Client: My target is a glutaredoxin domain-containing protein from Gammaproteobacteria, possibly just one domain of it, and my binder is a nanobody.

Target sequence: MPLKALALLLFSLVIADYFHLLEPRLTPNNKSVILYSTSWCRYCEQARDFFTRQNIHFIEKDIERDPIARQEYEQYHGQGVPLIVINDTLMQGFQARRFQQLYEK

Starting nanobody: QVQLQESGGGLVQAGGSLRLSCAASGSNVSNDSMGWYRQAPGKQREFVAISSDGRTYYAGSVKGRFTISRDNAKNTVYLQMNSLEPEDTAVYYCNVLVGSRFYWGQGTQVTVSA

In silico complex, binder last:
């Protein structure tokens, strides 16, 4: 592979990753999505951005500002943030591929 | 695998100052959100301060009095607590978010007498 073609390929992959151009489109459904989060949490930001890009309706509950959200989070035995609840299935943390698997199940 | 050890707690008169330290071992946490929570008797653990990606966040009750800082070379976070009030009495816990999981220290007691 010539050097210029390799450089263009690598640059294109970086741009596609940055702009989420290879991200699969999820099929909309009626599943409930709750995001237990904090205001400073990086993976909470990633989850929030992903849900917005996919037009997924979700309810966000800040476990540091809302005592009721904190109680719910503790009842789920939360171990970190984000904690995502899809109907009655728990997802600890956020990874787009794993969320898709649970959401489209 | 990360382990956190707090130090610097103690008894202090109202208006005084304390500096808490939290050293992390077992993993480099330079790129992880790291900070402080506290728990007063009979209350839920509450947020105090966090250092994340070059930014700092404070609970409203401590803003302007407490300062969080980091020394990444020592894998350590600090909490400078000034103008202490009796309401600041609590066990102070260091935490770090590695990936999406919280890791907690054992806590250090801070007692502010009137």

What does the site look like?

Consultant: It is mostly loops. Target W40 lies among binder side chains from all three CDRs, while CDR3 runs along target Q79, G80 and V81. Target R42, E64 and Q92 add polar contacts. Numbering is sequential along each chain, with no antibody scheme. All structures and binding effects here come from computer models and their evaluation, not from measurement.

Client: Each mutant is compared with the parent, the best design so far. What about I50P, S52R and S100G together? In the binder's CDR2, I50 rests against target W40 and S52 grazes it. In CDR3, the S100 backbone hydrogen-bonds to target V81 and Q92.

Consultant: The combination is predicted to be strongly deleterious. No reliable binding mode emerges, and the blame cannot be divided among the substitutions.

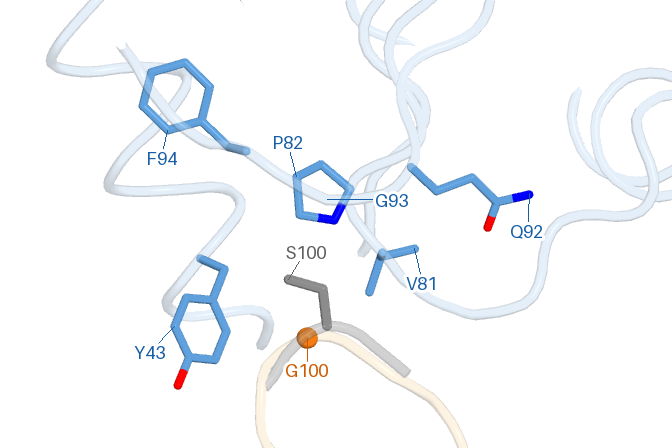
S100G near target Y43, V81 and Q92, with the old side chain gray, the new orange and target residues blue. In every panel, a dashed line is a polar contact in that particular model; the text follows the consensus of the predictions, so the two can differ.

Client: And D53T? This CDR2 aspartate forms a salt bridge with target R42.

Consultant: It is predicted to be highly deleterious, leaving the nanobody's placement uncertain. Threonine is shorter and uncharged, so losing the charge pair is a plausible cause.

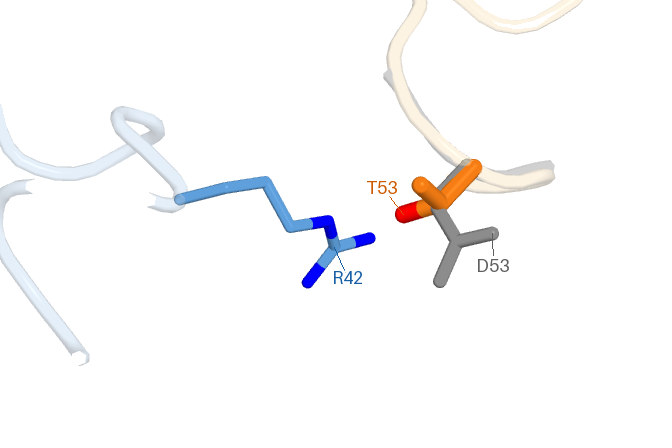
D53T beside target R42, overlaid on the parent's pose.

Client: In CDR3, L97 lies against target W40 and V81. What does L97F do?

Consultant: The effect is predicted to be severely deleterious, with no dependable complex. A rigid ring may be too bulky for the space between those residues.

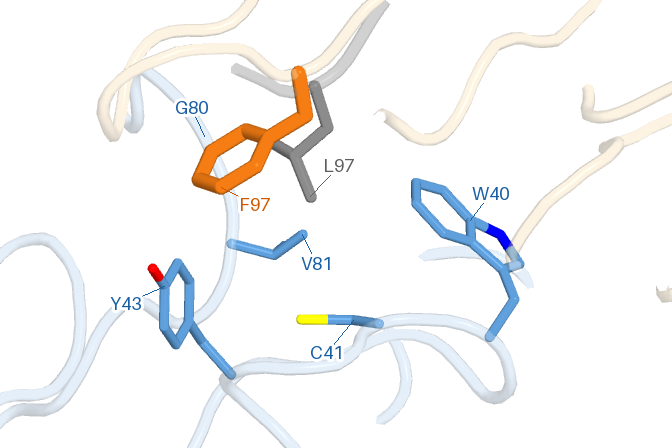
L97F near target W40 and V81, overlaid on the parent's pose.

Client: What about S100K, where the serine's backbone bonds to target V81 and Q92?

Consultant: Lysine is predicted to be strongly deleterious, and the docking becomes unclear. Backbone bonding brings the chains close, probably leaving little room for a long, charged side chain.

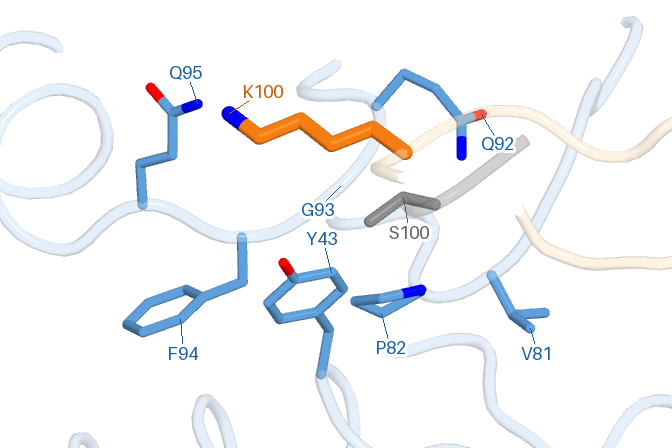
S100K near target V81, Q92 and G93, overlaid on the parent's pose.

Client: How does S52N fare, given that the serine only brushes target W40?

Consultant: This mutant is predicted to be deleterious. The asparagine does gain a hydrogen bond to the W40 backbone, so the contacts don't explain the loss.

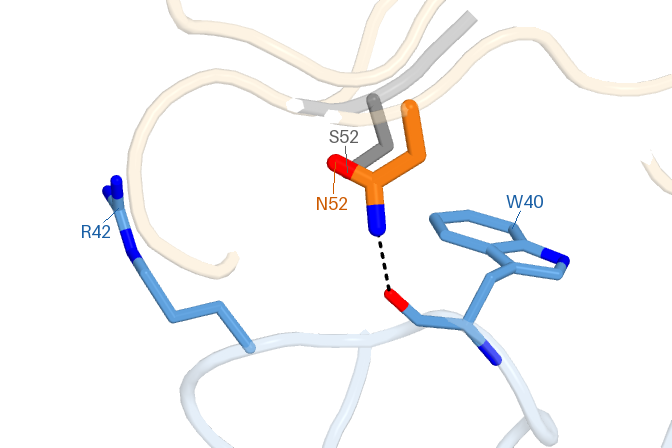
S52N beside target W40 and R42.

Client: Y57, in CDR2, also leans on target W40. What happens with Y57L?

Consultant: It is predicted to be markedly deleterious, with no trustworthy arrangement. Leucine is hydrophobic, but may lack the reach and flat face that tyrosine offers the tryptophan.

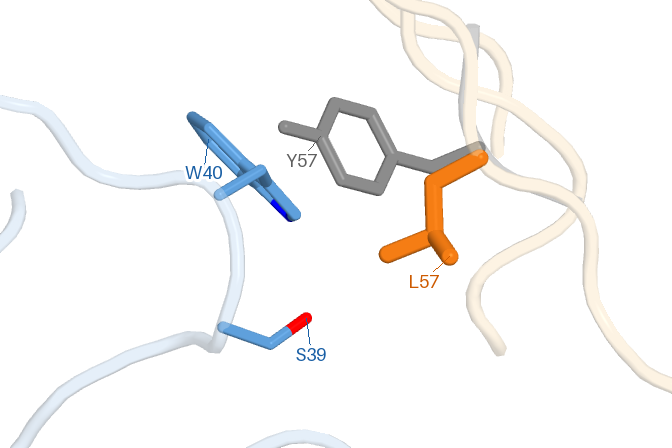
Y57L near target S39 and W40, overlaid on the parent's pose.

Client: And L97I, at the leucine touching target W40 and V81?

Consultant: The swap is predicted to be strongly deleterious, and the model finds no convincing fit. Isoleucine is the same size but branches nearer the backbone, which suggests that shape matters here.

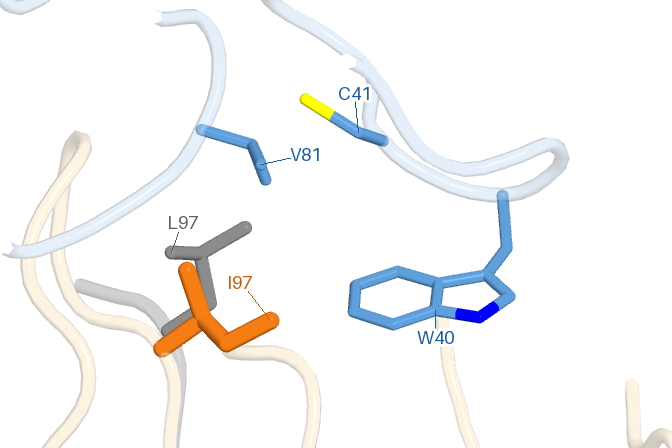
L97I near target W40, C41 and V81.

Client: What about S100G alone, at the serine whose backbone bonds to target V81 and Q92?

Consultant: It is predicted to be beneficial and becomes the parent. Those bonds survive. Binder S52 now hydrogen-bonds to the target's W40 backbone, L97 touches target Y43, and the G99 backbone bonds to Y43, although framework Y37 stops resting against target E64. Glycine probably lets the loop settle closer. The earlier triple mutant's trouble therefore likely involved I50P or S52R.

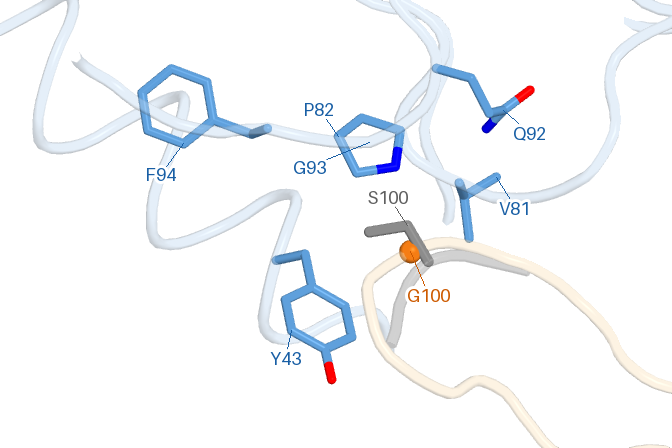
S100G near target Y43, V81 and Q92.

Client: Next door in CDR3, R101 hardly reaches target Q79 and G80. What does R101W do?

Consultant: Tryptophan is predicted to be beneficial, so the parent now carries S100G and R101W. The ring lies against target Q79 and Q92. Its broad, rigid face may cover the glutamines better than a flexible arginine can.

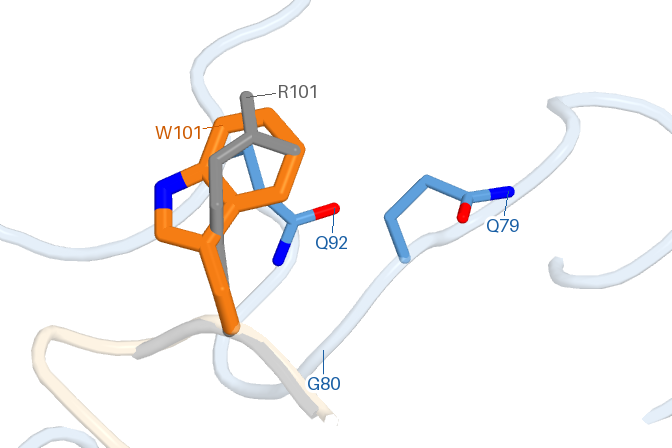
R101W beside target Q79, G80 and Q92.

Client: And G100T? The glycine's backbone bonds to target V81 and Q92.

Consultant: That is predicted to be deleterious. Threonine keeps those bonds and touches target Y43 and G93. However, binder L97 loses Y43, S52 loses its bond to target W40, and the N31 backbone loses one to target R42. The branched side chain seems to nudge the binder out of its close fit.

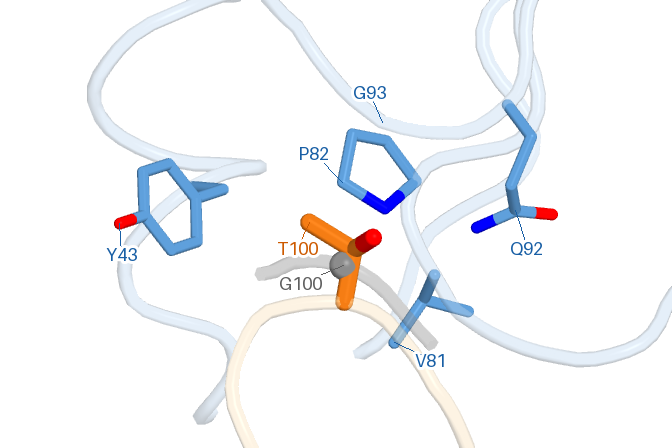
G100T near target Y43, V81 and G93.

Client: Suppose L97I, G99S and G100D come together. L97 touches target W40, Y43 and V81, the G99 backbone bonds to Y43, and the G100 backbone to V81 and Q92.

Consultant: This set is predicted to be heavily deleterious, with no well-defined complex. It fits the earlier results for L97I and for larger residues at 100, but says nothing separate about G99S.

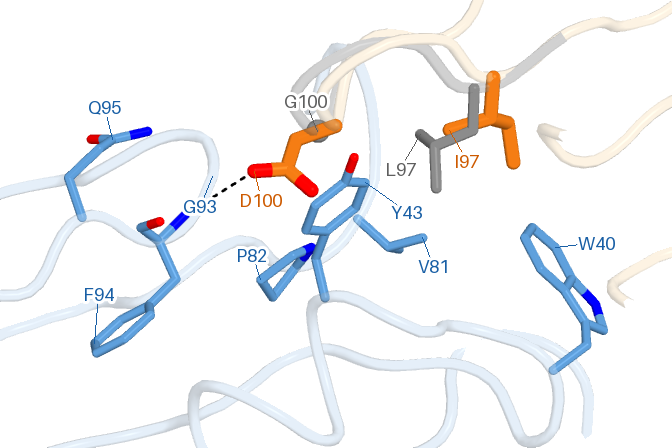
G100D and L97I near target W40, Y43 and V81.

Client: What about L97F, W101R and F102I? L97 meets target W40, Y43 and V81, and W101 covers Q79 and Q92. F102 touches W40 and Q79 through V81, and bonds to Q79 backbone to backbone.

Consultant: Together they are predicted to be strongly deleterious, and the binding geometry is unresolved. L97F was unfavorable alone and W101R undoes a gain, so F102I cannot be judged.

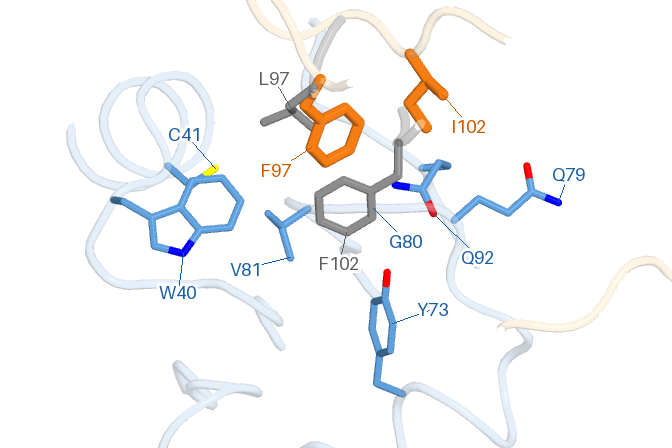
L97F and F102I near target W40, Q79 and V81.

Client: In this parent, S52 hydrogen-bonds to the backbone of target W40. How does S52Y fare?

Consultant: It is predicted to be neutral, and the parent stays. Tyrosine touches target W40, R42 and E45, and hydrogen-bonds to E45 and the R42 backbone. Binder S33 gains a bond to the W40 backbone, but L97 trades W40 for C41, and Y37 loses its bond to target E64. Gains and losses apparently cancel.

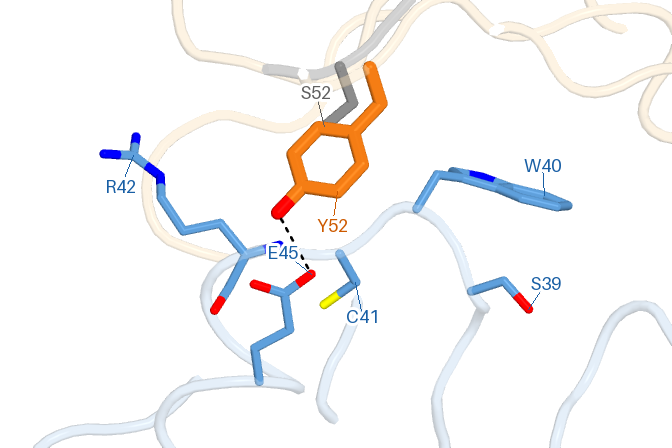
S52Y beside target W40, R42 and E45.

Client: And S52Y with L97N and F102Y? S52 bonds to target W40, L97 touches W40, Y43 and V81, and F102 lies along W40 and Q79 through V81.

Consultant: The trio is predicted to be beneficial and joins S100G and R101W in the parent. Y52 touches target W40, C41 and R42, bonding to E45 and the R42 backbone. N97 rests on Y43 and bonds to the V81 backbone. Y102 keeps its hold on Q79 through V81, but leaves W40.

In the binder's CDR1, N31 now leans on R42, D32 bonds to Y43 and S33 to the W40 backbone. The bonds from binder G100 to V81 and Y37 to E64 disappear. Asparagine may suit this spot by satisfying a backbone group that leucine cannot, but no single substitution can take the credit.

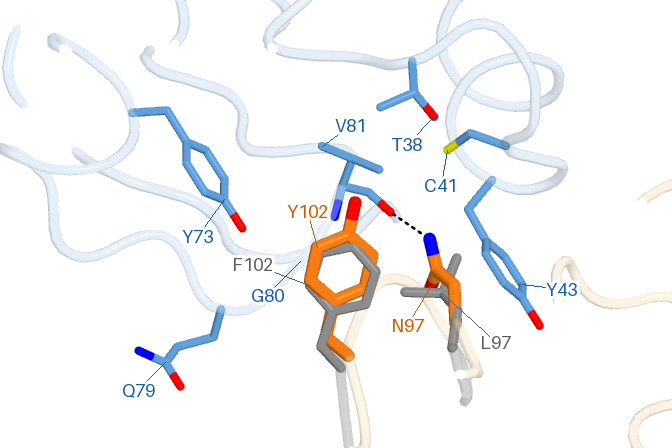
F102Y and L97N near target Y43, Q79 and V81.

Client: What about Y57M, V98L and W101F? Y57 contacts target W40, V98 in CDR3 skims Y43, and W101 covers Q79 and Q92.

Consultant: This mutant is predicted to be strongly deleterious. Each new residue keeps the same partners, though binder S33 no longer rests against W40 and framework Q44 loses target R70. Smaller surfaces at 57 and 101 may contribute, but the contacts hardly explain so large a drop.

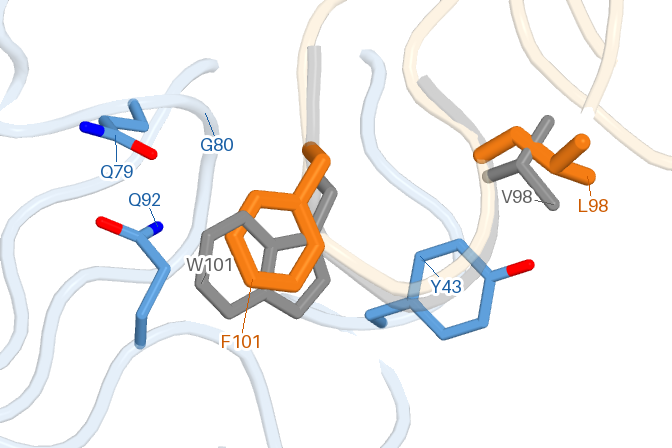
W101F and V98L near target Y43, Q79 and Q92.

Client: And Y52E, W101D and Y102F? Y52 spans target W40 through R42 and bonds to E45, W101 covers Q79 and Q92, and Y102 follows Q79 through V81.

Consultant: They are predicted to be severely deleterious, with no credible docking. Glutamate might repel E45, and aspartate gives up the broad ring, though neither effect is isolated.

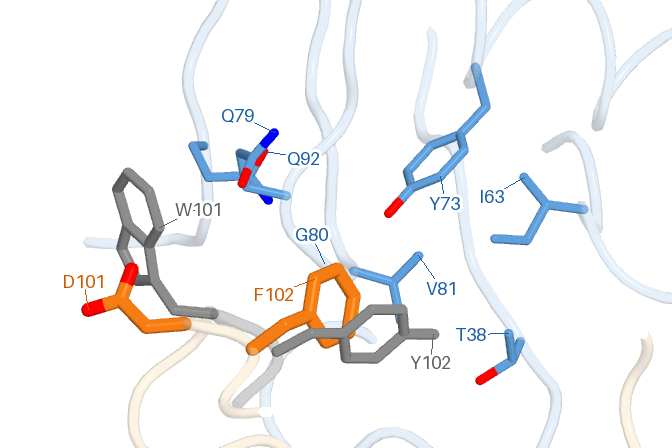
Y102F and W101D near target Q79, V81 and Q92, overlaid on the parent's pose.

Client: N97 touches target Y43 and bonds to the V81 backbone. What does N97G do?

Consultant: Glycine here is predicted to be highly deleterious, and the binder finds no settled position. Removing the side chain presumably leaves a gap and forfeits the hydrogen bond.

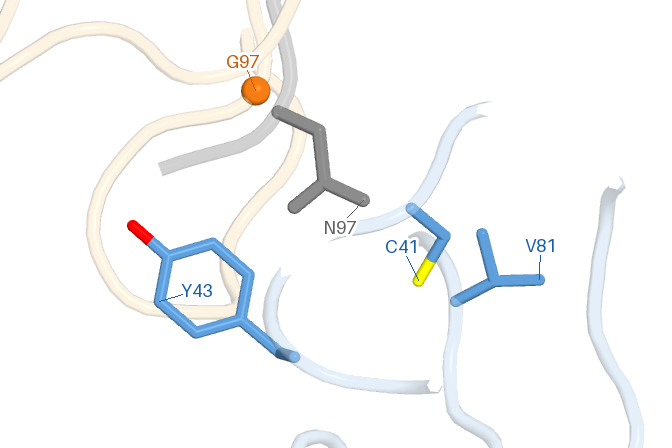
N97G near target C41, Y43 and V81, overlaid on the parent's pose.

Client: What about S33T, I50F and Y52E? S33 and I50 touch target W40, with S33 bonding to its backbone. Y52 spans W40 through R42 and bonds to E45.

Consultant: The result is predicted to be strongly deleterious, and the binder shifts. T33 has no consistent contact, F50 reaches target T38, W40, G80 and V81, and E52 keeps tyrosine's contacts except E45. Binder Y37 gains bonds to the Q79 and G80 backbones, but N31, D32 and Q44 lose their contacts with target R42, Y43 and R70. Extra bulk around W40 may displace CDR1, though the causes cannot be separated.

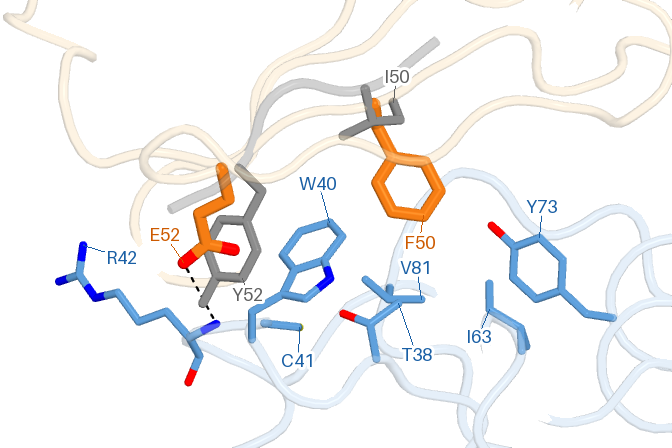
Y52E and I50F near target W40, R42 and V81, with the parent overlaid on the new pose.

Client: Which design is best overall?

Consultant: The one carrying S52Y, L97N, S100G, R101W and F102Y. It is predicted to be far better than the start, with a confidently modelled interface.

Its sequence: QVQLQESGGGLVQAGGSLRLSCAASGSNVSNDSMGWYRQAPGKQREFVAISYDGRTYYAGSVKGRFTISRDNAKNTVYLQMNSLEPEDTAVYYCNVNVGGWYYWGQGTQVTVSA

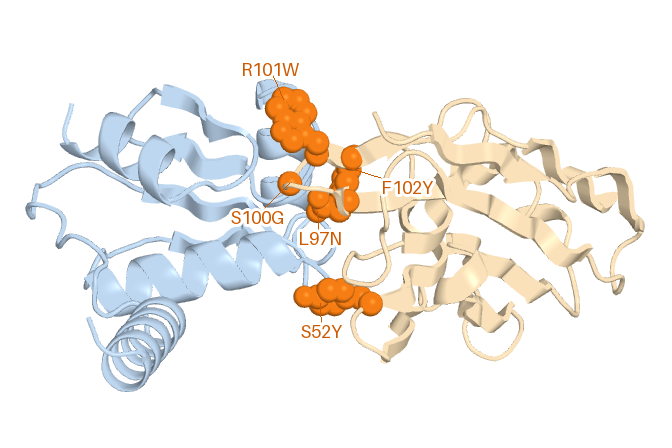
The final complex, with the target pale blue, the binder pale orange and side chains that differ from the start as orange spheres.

Client: So what does this target want from a binder?

Consultant: The predictions favor surrounding target W40 with binder S33, F47, I50, Y52 and Y57, with an aromatic ring at 57. Target R42 pairs with an acidic residue, D53 at the start and D32 in the final model.

In CDR3, they favor glycine at 100, tryptophan at 101 against target Q79 and Q92, and an aromatic residue at 102 along Q79 through V81. Position 97 needs a closely fitting side chain: leucine or, alongside Y52 and Y102, asparagine.

They disfavor phenylalanine, isoleucine or glycine at 97, larger residues at 100, asparagine at 52, threonine at 53 and leucine at 57. Glutamate at 52 is suspect, but appears only in combinations. Added contacts alone do not ensure a predicted gain, especially when others are lost elsewhere.